# Side-chain edits at an antibody–monooxygenase interface

A site that mixes charged, polar and nonpolar groups poses a chemical problem: a binder must cover the nonpolar surface while replacing the hydrogen bonds that buried groups once made with water. The target here, antibiotic biosynthesis monooxygenase from a Chloroflexota bacterium, presents such a site across helices, strands and loops. All structures and binding outcomes are computer predictions, not measurements.

Target sequence: METVAIVLSVGEDRVDEFEQGFREHELPVWQDLSGRGVLVRASLSRLAITFQRTPDATEYLVIAVFADSEGHHQHDSHPGFQAWNTLADAYQVREPLAFGGETILRVDA

Starting antibody Fv: VH: QVQLVQSGAEVKKPGASVKVSCKASGFTLMFNYVHWVRQAPGQRLEWMGWINFSSDFTIYDAKFQGRVTITRDTSASTAYMELSSLRSEDTAVYYCARNEIGSTRLDVWGQGTLVTVSS VL: DIVMTQSPDSLAVSLGERATINCKSSQSLLFEVPNANGLAWYQQKPGQPPKLLIYWASRRHSGVPDRFSGSGSGTDFTLTISSLQAEDVAVYYCKQFYSGYTFGGGTKVEIK

In silico complex, binder last:
């Protein structure tokens, strides 16, 4: 099981467009992969409580948890993600921060 | 120091293959795409393909499909480009370059590898 | 396939003067969402790899001097060097990333 986390910083005047684009391009990818059983969970969260703020930006946390490395491969090769990965860059005011690792402890509700 | 360091110059005969390496130094290629771009003498740059270093997924330009193979070795922080069935018009400097996930910027380039194809 | 055409092929400009480089694409590079053009500019000096200057047609990459600017939309794009410096002598390439990746033929900039 693999967790990927990405922090995206979006210009405050572009937030609505970014969220709409995410809903139109990436959310269907997540739904497809979840239906295939390779995506365990995923979320896009607006960050409201942070140690430091990026001026004039809204920051987002993207979480994706894959059943294994094959799920990550299927996500990154998905045409919807490839398109979104290019388009999303246009909304960002700084480089994304990306993290990944093995999921070693987990609690489900 | 963030660098991509490529293997040295190669001289090849027509019909042979070449494999060029591209090693990251001072940073990780995880969550990066590694592109291969060539430039024949006096010519424009030509994009050949990329590899998503995290997921091992590749895309090739149609002109090179079937002759190019891009691979990775995650433990060595190295991407490779292999071009087969070499012809004299494949004589070029071959560059690797990277962009981070969620970015379109090819902001780090290797020094280039000259491949000369001659009889 | 998108064809990228640059003009002029070469350009000689006096130090401190403006250099203007044009790039045309055979089809629109505009992504309506996010309302931005898939176009970048690179500088290449002899014996060196390309260096990124501009992305999304008009955004300056980190560390690139303010004298470099990009403009245009759709099929017509311009790189401007507002006050040419000696270190700006190079070949300049546009590159589209709208569909695949295609570089222009280059524009050589020299000091007059």
């Amino acid at each position: 099981m693999e967790t990927v986390a990405i922090v995206l910083s979006v210009g405050e005047d572009r937030v609505d467009e970014f969220e709409q684009g995410f809903r139109e391009h990436e959310l269907p990818v997540w739904q497809d992969l979840s239906g295939r059983g390779v995506l365990v969970r995923a979320s896009l969260s607006r960050l409201a409580i942070t140690f430091q703020r990026t001026p004039d930006a809204t920051e987002y946390l993207v979480i994706a948890v894959f059943a294994d490395s094959e799920g990550h491969h299927q996500h990154d090769s998905h045409p919807g993600f490839q398109a979104w990965n290019t388009l999303a860059d246009a909304y960002q005011v700084r480089e994304p921060l990306a993290f990944g690792g093995e999921t070693i402890l987990r609690v489900d509700a | 120091q963030v660098q991509l360091v490529q293997s040295g110059a190669e001289v090849k005969k027509p019909g042979a293959s070449v494999k060029v390496s591209c090693k990251a130094s001072g940073f990780t290629l995880m969550f990066n795409y590694v592109h291969w771009v060539r430039q024949a003498p006096g010519q424009r740059l030509e994009w050949m393909g990329w590899i998503n270093f995290s997921s091992d997924f590749t895309i090739y330009d149609a002109k090179f499909q079937g002759r190019v193979t891009i691979t990775r070795d995650t433990s060595a922080s190295t991407a490779y480009m292999e071009l087969s069935s070499l012809r004299s018009e494949d004589t070029a400097v071959y560059y690797c370059a990277r962009n981070e996930i969620g970015s379109t910027r090819l902001d780090v380039w290797g020094q280039g590898t000259l491949v000369t194809v001659s009889s | 396939d998108i064809v990228m055409t640059q003009s002029p092929d070469s350009l000689a400009v006096s130090l401190g003067e403006r250099a203007t480089i044009n790039c045309k694409s055979s089809q629109s590079l505009l992504f309506e969402v996010p309302n931005a053009n898939g176009l970048a500019w690179y500088q290449q000096k002899p014996g060196q790899p390309p260096k990124l200057l501009i992305y999304w047609a008009s955004r300056r990459h980190s560390g690139v001097p303010d004298r470099f600017s990009g403009s245009g939309s759709g099929t017509d794009f311009t790189l401007t060097i507002s006050s040419l410096q000696a270190e700006d002598v190079a070949v300049y390439y546009c590159k589209q990333f709208y569909s695949g990746y295609t570089f222009g033929g280059g524009t050589k900039v020299e000091i007059k």

HC and LC mark the binder's heavy and light chains, each numbered sequentially. Every variant is made from, and compared with, the best design so far, called the reference.

## Variant 1

The edit is HC asparagine 52 to tyrosine, in CDR-H2, where the asparagine packs against target Asp76 and hydrogen-bonds to it. The change seems to hurt predicted binding.

Tyrosine keeps both interactions, and HC Tyr33 gains a hydrogen bond to target Gln82. However, HC Ser55 loses its hydrogen bond and packing with target Asp76, suggesting that the ring crowds a useful neighbour.

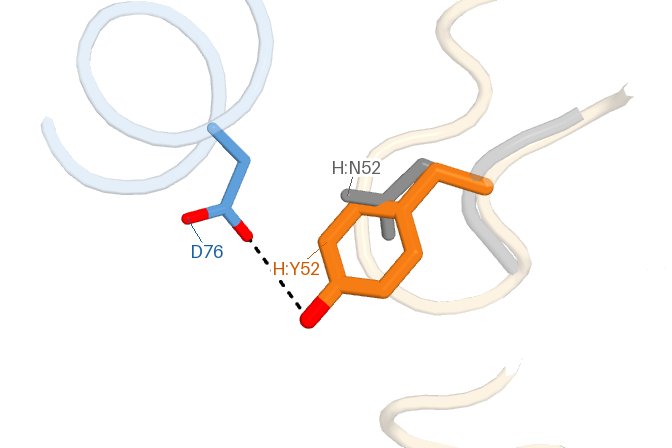
HC asparagine 52 to tyrosine beside target Asp76, with the old side chain gray, the new one orange and the target blue. Only one of the repeated predictions is pictured each time, with dashes for its possible hydrogen bonds; the discussion ignores those that don't recur across predictions.

## Variant 2

HC serine 55 to asparagine is paired with LC arginine 59 to aspartate. The CDR-H2 serine hydrogen-bonds to target His73 and Asp76. The CDR-L2 arginine, near target Arg14, rests on Ala90 and bonds to its backbone. This form is predicted to grip the target far less tightly.

No reliable bound arrangement emerges. Either edit could disrupt hydrogen bonding, but their effects cannot be separated.

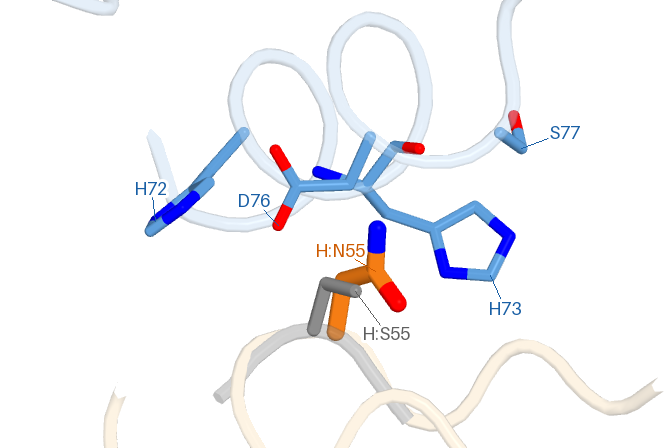
HC serine 55 to asparagine, laid onto the earlier design's pose beside target His72, His73, Asp76 and Ser77.

## Variant 3

The edits are HC threonine 104 to asparagine and LC tyrosine 55 to asparagine. The CDR-H3 threonine lies against target Thr86 and Asp89, bonding to the latter through backbone and side chain, while the framework tyrosine grazes Asp89. The variant is computed to bind less tightly than the reference.

HC Asn104 keeps the threonine's contacts and adds a hydrogen bond to the backbone of target Thr86, a residue LC Phe31 now also touches. These contacts do not explain the decline.

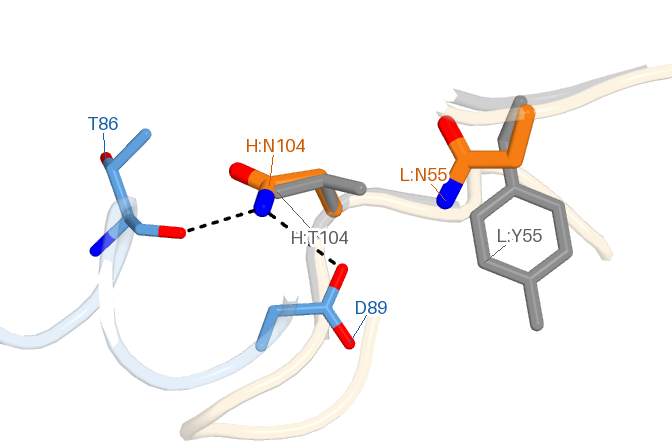
HC threonine 104 to asparagine and LC tyrosine 55 to asparagine, with target Thr86 and Asp89.

## Variant 4

LC glycine 38 to alanine adds a methyl group at a CDR-L1 position with no persistent target contact. The result is essentially unchanged predicted binding, and the edit is not kept.

Alanine makes no lasting contact either, which probably explains its small effect.

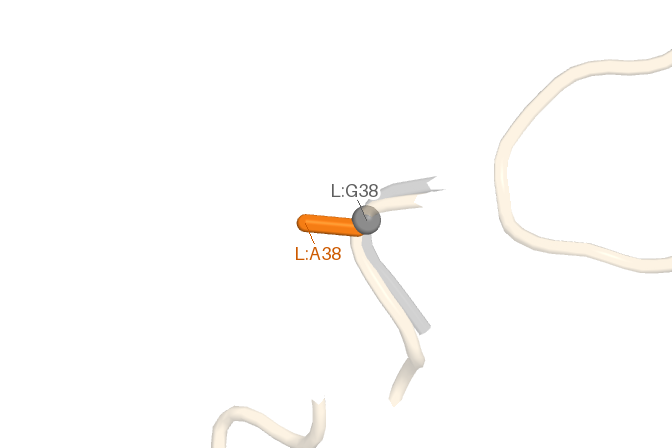
LC glycine 38 to alanine, with no target residue close enough to draw.

## Variant 5

HC glutamate 100 to lysine reverses a CDR-H3 charge that sits near the likewise negative target Glu95. The change seems to help predicted binding, and this variant becomes the reference.

Lysine packs against target Glu95 and forms a salt bridge with it. Turning repulsion into attraction apparently outweighs the loss of a backbone hydrogen bond between HC Gly102 and target Gln92.

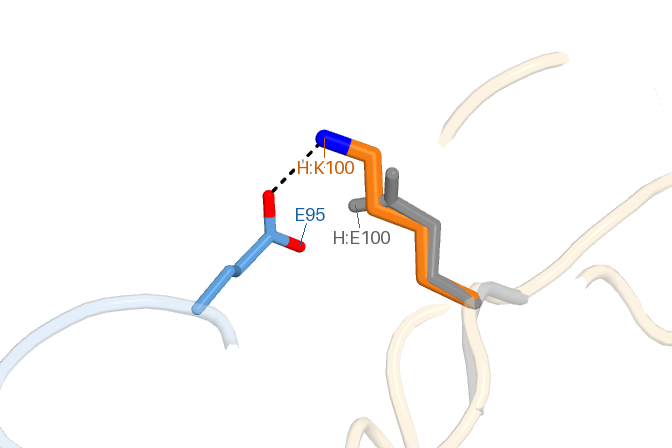
HC glutamate 100 to lysine, with target Glu95.

## Variant 6

HC serine 103 to lysine replaces a CDR-H3 residue that only brushes target Asp89 and Glu95. The lysine form is expected to hold the target less tightly.

Lysine forms a salt bridge with target Asp89 and reaches Pro96, and the bond from HC Gly102 to target Gln92 returns. However, HC Arg105 stops packing against target Glu95, and HC Asp107 no longer lies near it. Rearranging the loop may cost more than the new contacts repay.

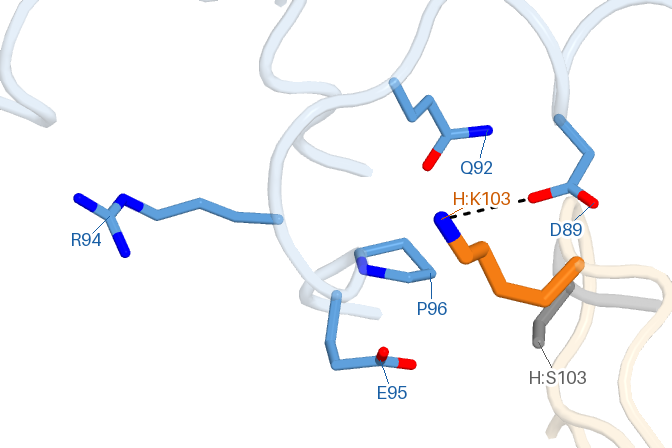
HC serine 103 to lysine, with target Asp89, Gln92, Glu95 and Pro96.

## Variant 7

HC serine 103 to arginine alters the same light contact with target Asp89 and Glu95. In the model, this variant binds about as tightly as the reference, which is retained.

Arginine forms salt bridges with both acids and packs against target Asp89, Gln92 and Pro96. Neighbouring contacts shift as with lysine, and HC Lys100 also loses its packing against target Glu95. The second salt bridge may help arginine break even.

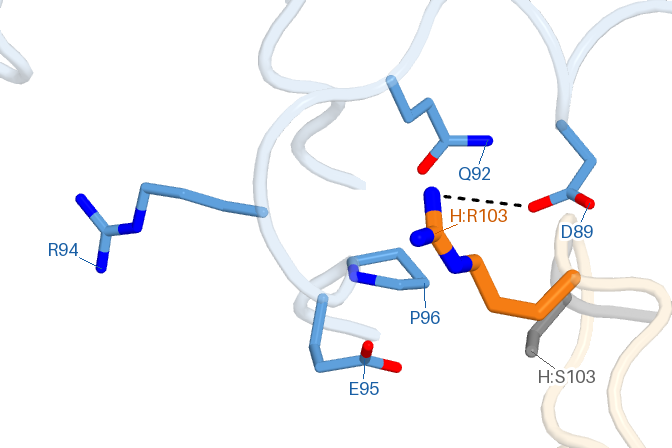
HC serine 103 to arginine, with target Asp89, Gln92, Glu95 and Pro96.

## Variant 8

LC phenylalanine 31 to tyrosine accompanies LC phenylalanine 97 to tryptophan. Both original rings, in CDR-L1 and CDR-L3 respectively, rest on target Thr86, and the first also meets Leu87. The net effect is poorer predicted binding.

LC Tyr31 retains only target Leu87, and LC Trp97 scarcely reaches target Thr86. Reduced packing on that threonine is a plausible cause, despite added CDR-H3 contacts with target Gln92 and Glu95.

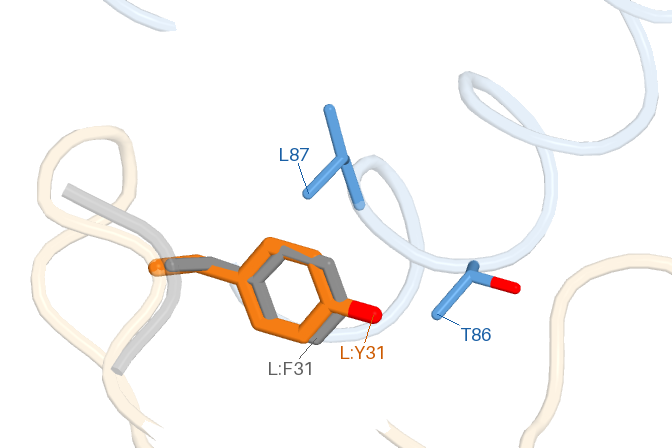
LC phenylalanine 31 to tyrosine, with target Thr86 and Leu87.

## Variant 9

HC threonine 104 to tyrosine replaces the residue that packs against target Thr86 and Asp89 and hydrogen-bonds to Asp89. The change seems to hurt predicted binding severely.

The model cannot place this binder with confidence. A large ring probably does not fit where threonine sits against the target helix.

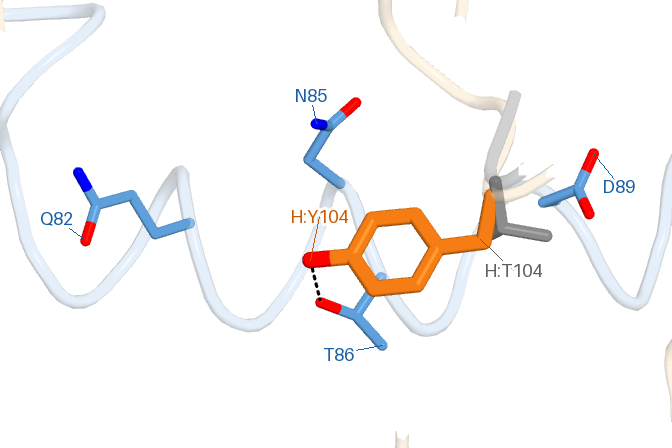
HC threonine 104 to tyrosine, with target Gln82, Asn85, Thr86 and Asp89.

## Variant 10

The edits are HC phenylalanine 31 to tryptophan and HC isoleucine 59 to leucine. The CDR-H1 phenylalanine covers target strand residues Val4, Ala98, Phe99 and Gly100, while the CDR-H2 isoleucine skims target Gln82. This form has a weaker modelled grip.

Tryptophan keeps the strand contacts and adds target His72, and leucine remains peripheral. The contacts offer no clear explanation, and neither edit can be singled out.

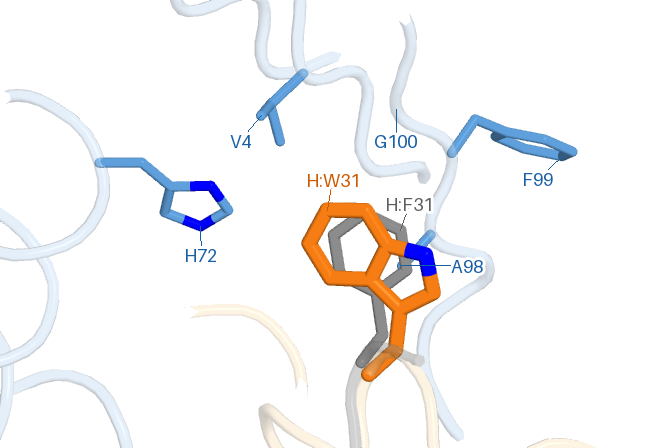
HC phenylalanine 31 to tryptophan, with target Val4, His72, Ala98, Phe99 and Gly100.

## Variant 11

LC tryptophan 56 to phenylalanine joins LC arginine 59 to phenylalanine in CDR-L2. The tryptophan spans target Thr86, Asp89 and Ala90 and hydrogen-bonds to Asp89, while the arginine touches Ala90 and bonds to its backbone. The variant is predicted to bind far less tightly than the reference.

No dependable pose is available. Phenylalanine side chains cannot donate either hydrogen bond, so the pair of edits plausibly removes this loop's polar anchoring.

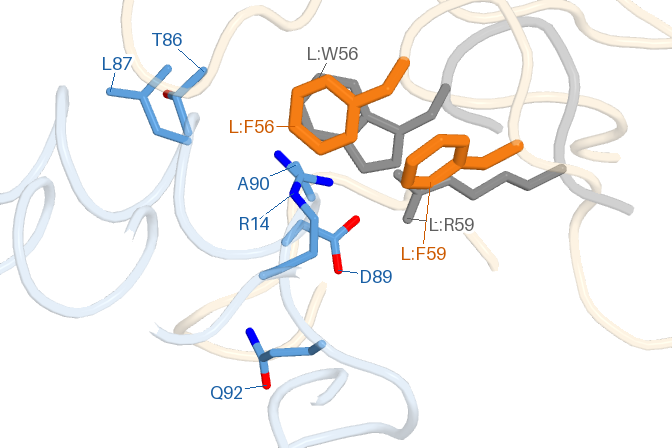
LC tryptophan 56 and arginine 59, each to phenylalanine, with target Arg14, Thr86, Asp89 and Ala90.

## Variant 12

HC serine 103 to leucine is combined with LC tyrosine 55 to glycine. Both original residues lightly touch target Asp89, and the serine also grazes Glu95. Overall, computed binding is poorer.

Leucine packs against target Asp89, Glu95 and Pro96, but HC Arg105 again loses its packing, and LC Gly55 has no stable target contact. Either a disturbed CDR-H3 or the missing framework ring could be responsible.

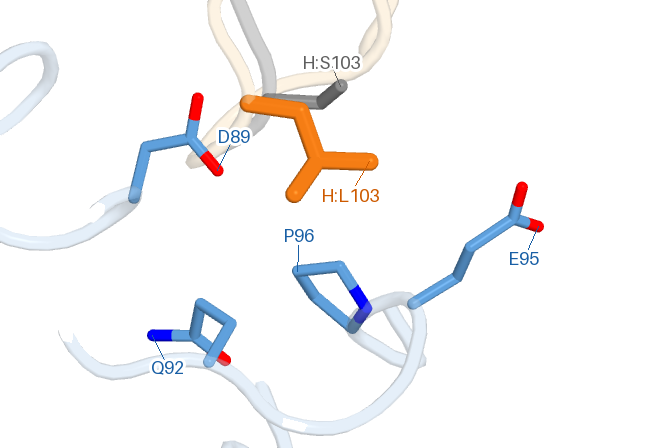
HC serine 103 to leucine, with target Asp89, Gln92, Glu95 and Pro96.

## Variant 13

HC tyrosine 33 to lysine, in CDR-H1, comes with HC asparagine 52 to leucine. The original residues hydrogen-bond to target Asn85 and Asp76, respectively. Together the changes seem to hurt modelled binding.

Lysine bonds to target Gln82 instead, and leucine meets Asp76 without a polar group to offer. Contacts around target His73 rearrange, and HC Phe31 loses target Val4 and Gly100. The lost original hydrogen bonds and looser strand packing may both contribute.

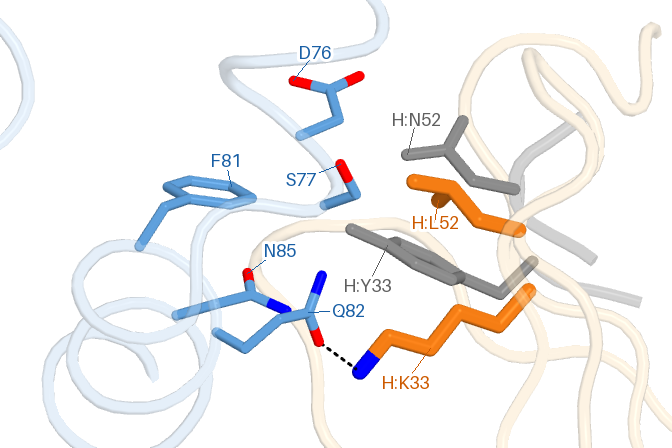
HC asparagine 52 to leucine and HC tyrosine 33 to lysine, with target Asp76, Gln82 and Asn85.

## Variant 14

LC valine 33 to glutamate is paired with LC glycine 38 to alanine, both in CDR-L1. The valine only just reaches target Leu87 and Tyr91, and the glycine has no regular target partner. This form is predicted to grip more tightly, and both edits enter the reference.

LC Glu33 hydrogen-bonds to target His25 and makes a backbone hydrogen bond with Tyr91, apparently outweighing repulsion from target Glu24. Glutamate is the likely source of the gain, since the alanine still lacks a lasting contact and is neutral alone in variant 4.

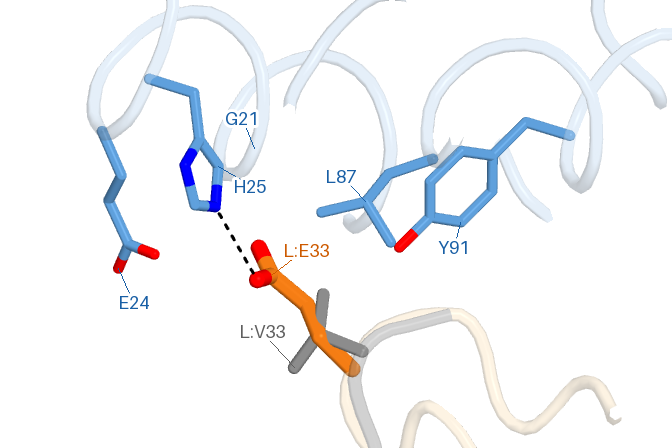
LC valine 33 to glutamate, with target Glu24, His25, Leu87 and Tyr91.

## Variant 15

LC phenylalanine 31 to asparagine replaces a ring resting on target Leu87. The variant is expected to bind about as tightly as the reference and is not adopted.

The smaller amide still packs against target Leu87, suggesting that this contact does not require an aromatic ring.

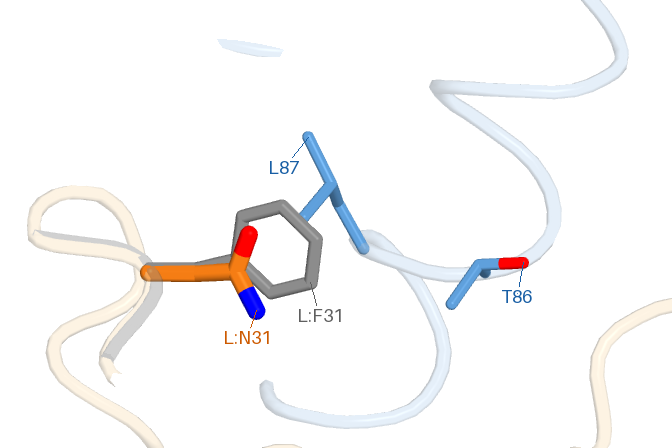
LC phenylalanine 31 to asparagine, with target Thr86 and Leu87.

## Variant 16

The edits are HC threonine 58 to glutamate and LC phenylalanine 31 to tyrosine. The CDR-H2 threonine has no sustained target contact, and the phenylalanine lies against target Leu87. On balance, predicted binding is about the same, and the reference stands.

Glutamate gains no partner, and tyrosine preserves the packing. This tolerance points toward LC Trp97 as the liability in variant 8, although the backgrounds differ and that edit is never isolated.

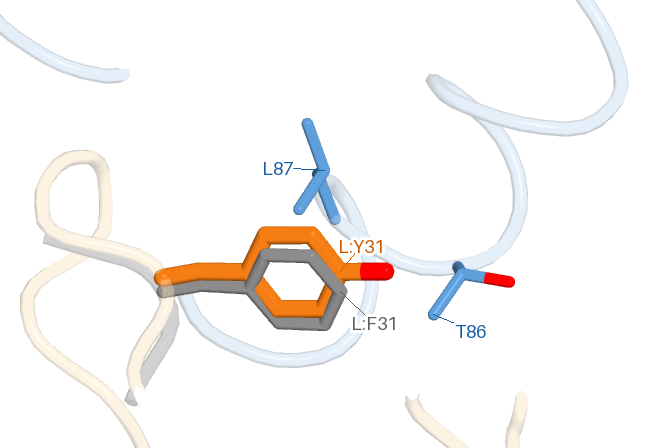
LC phenylalanine 31 to tyrosine, with target Thr86 and Leu87.

## Variant 17

HC glycine 102 to asparagine accompanies HC serine 103 to tyrosine. The glycine makes a backbone hydrogen bond with target Asn85, and in the current reference the serine packs against and bonds to target Glu95. The changes seem to do little to predicted binding and are not kept.

HC Asn102 bonds to target Asn85 and Gln92 and touches Leu8 and Ala88, while HC Tyr103 covers target Arg94, Glu95 and Pro96. HC Arg105 gains a salt bridge to target Asp89 but loses its packing on Glu95, and HC Thr104 loses its packing on target Asp89. Gains and losses may cancel.

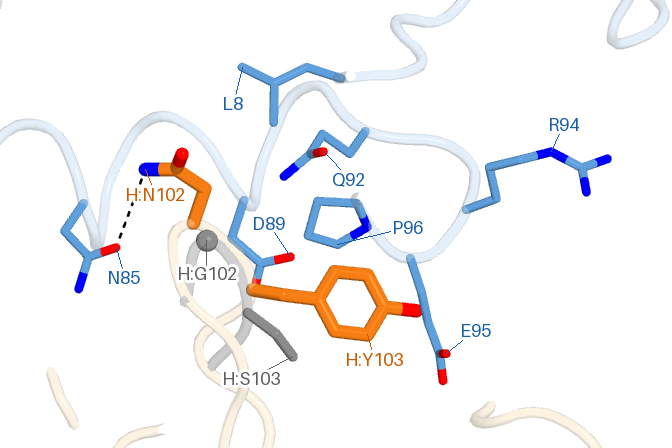
HC glycine 102 to asparagine and HC serine 103 to tyrosine, with target Leu8, Asn85, Gln92, Arg94, Glu95 and Pro96.

## Final design and site preferences

Variant 14 is the best overall, carrying HC glutamate 100 to lysine, LC valine 33 to glutamate and LC glycine 38 to alanine. Its predicted binding is far better than that of the starting design, and its interface is modelled with confidence.

Final sequence: VH: QVQLVQSGAEVKKPGASVKVSCKASGFTLMFNYVHWVRQAPGQRLEWMGWINFSSDFTIYDAKFQGRVTITRDTSASTAYMELSSLRSEDTAVYYCARNKIGSTRLDVWGQGTLVTVSS VL: DIVMTQSPDSLAVSLGERATINCKSSQSLLFEEPNANALAWYQQKPGQPPKLLIYWASRRHSGVPDRFSGSGSGTDFTLTISSLQAEDVAVYYCKQFYSGYTFGGGTKVEIK

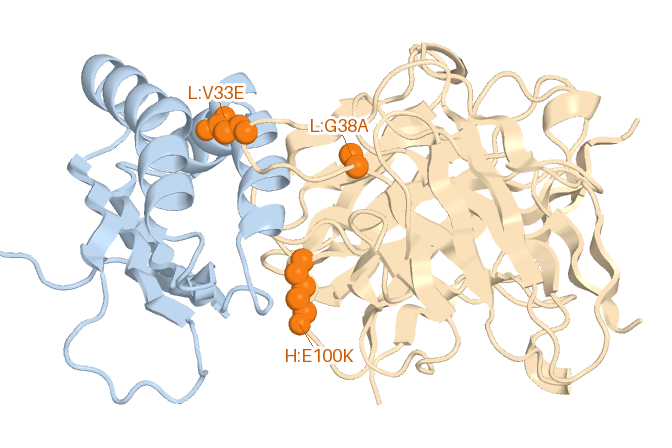
The final complex, with the target pale blue, the binder pale orange and side chains that differ from the start as orange spheres.

The predictions favor positive charge facing target Glu95, supplied by HC Lys100 and Arg105, and a hydrogen-bonding partner for target His25, supplied by LC Glu33. Along the target helix from Phe81 to Tyr91, they favor a compact polar residue at HC 104, hydrogen-bond donors at HC 33, LC 56 and LC 59, and nonpolar packing from HC Ile101, LC Pro34 and LC Phe97. Small polar residues at HC 52 and 55 suit target Asp76, while HC Phe31 covers the strands. Several of these preferences rest on paired edits or modelled contacts alone.

LC 31 appears tolerant, whereas larger residues at HC 103 add contacts without improving predicted binding. The predictions argue against an acid at HC 100, bulky rings at HC 52 or 104, and removing both CDR-L2 donors together. New contacts appear most useful when they leave the packing of neighbouring residues intact.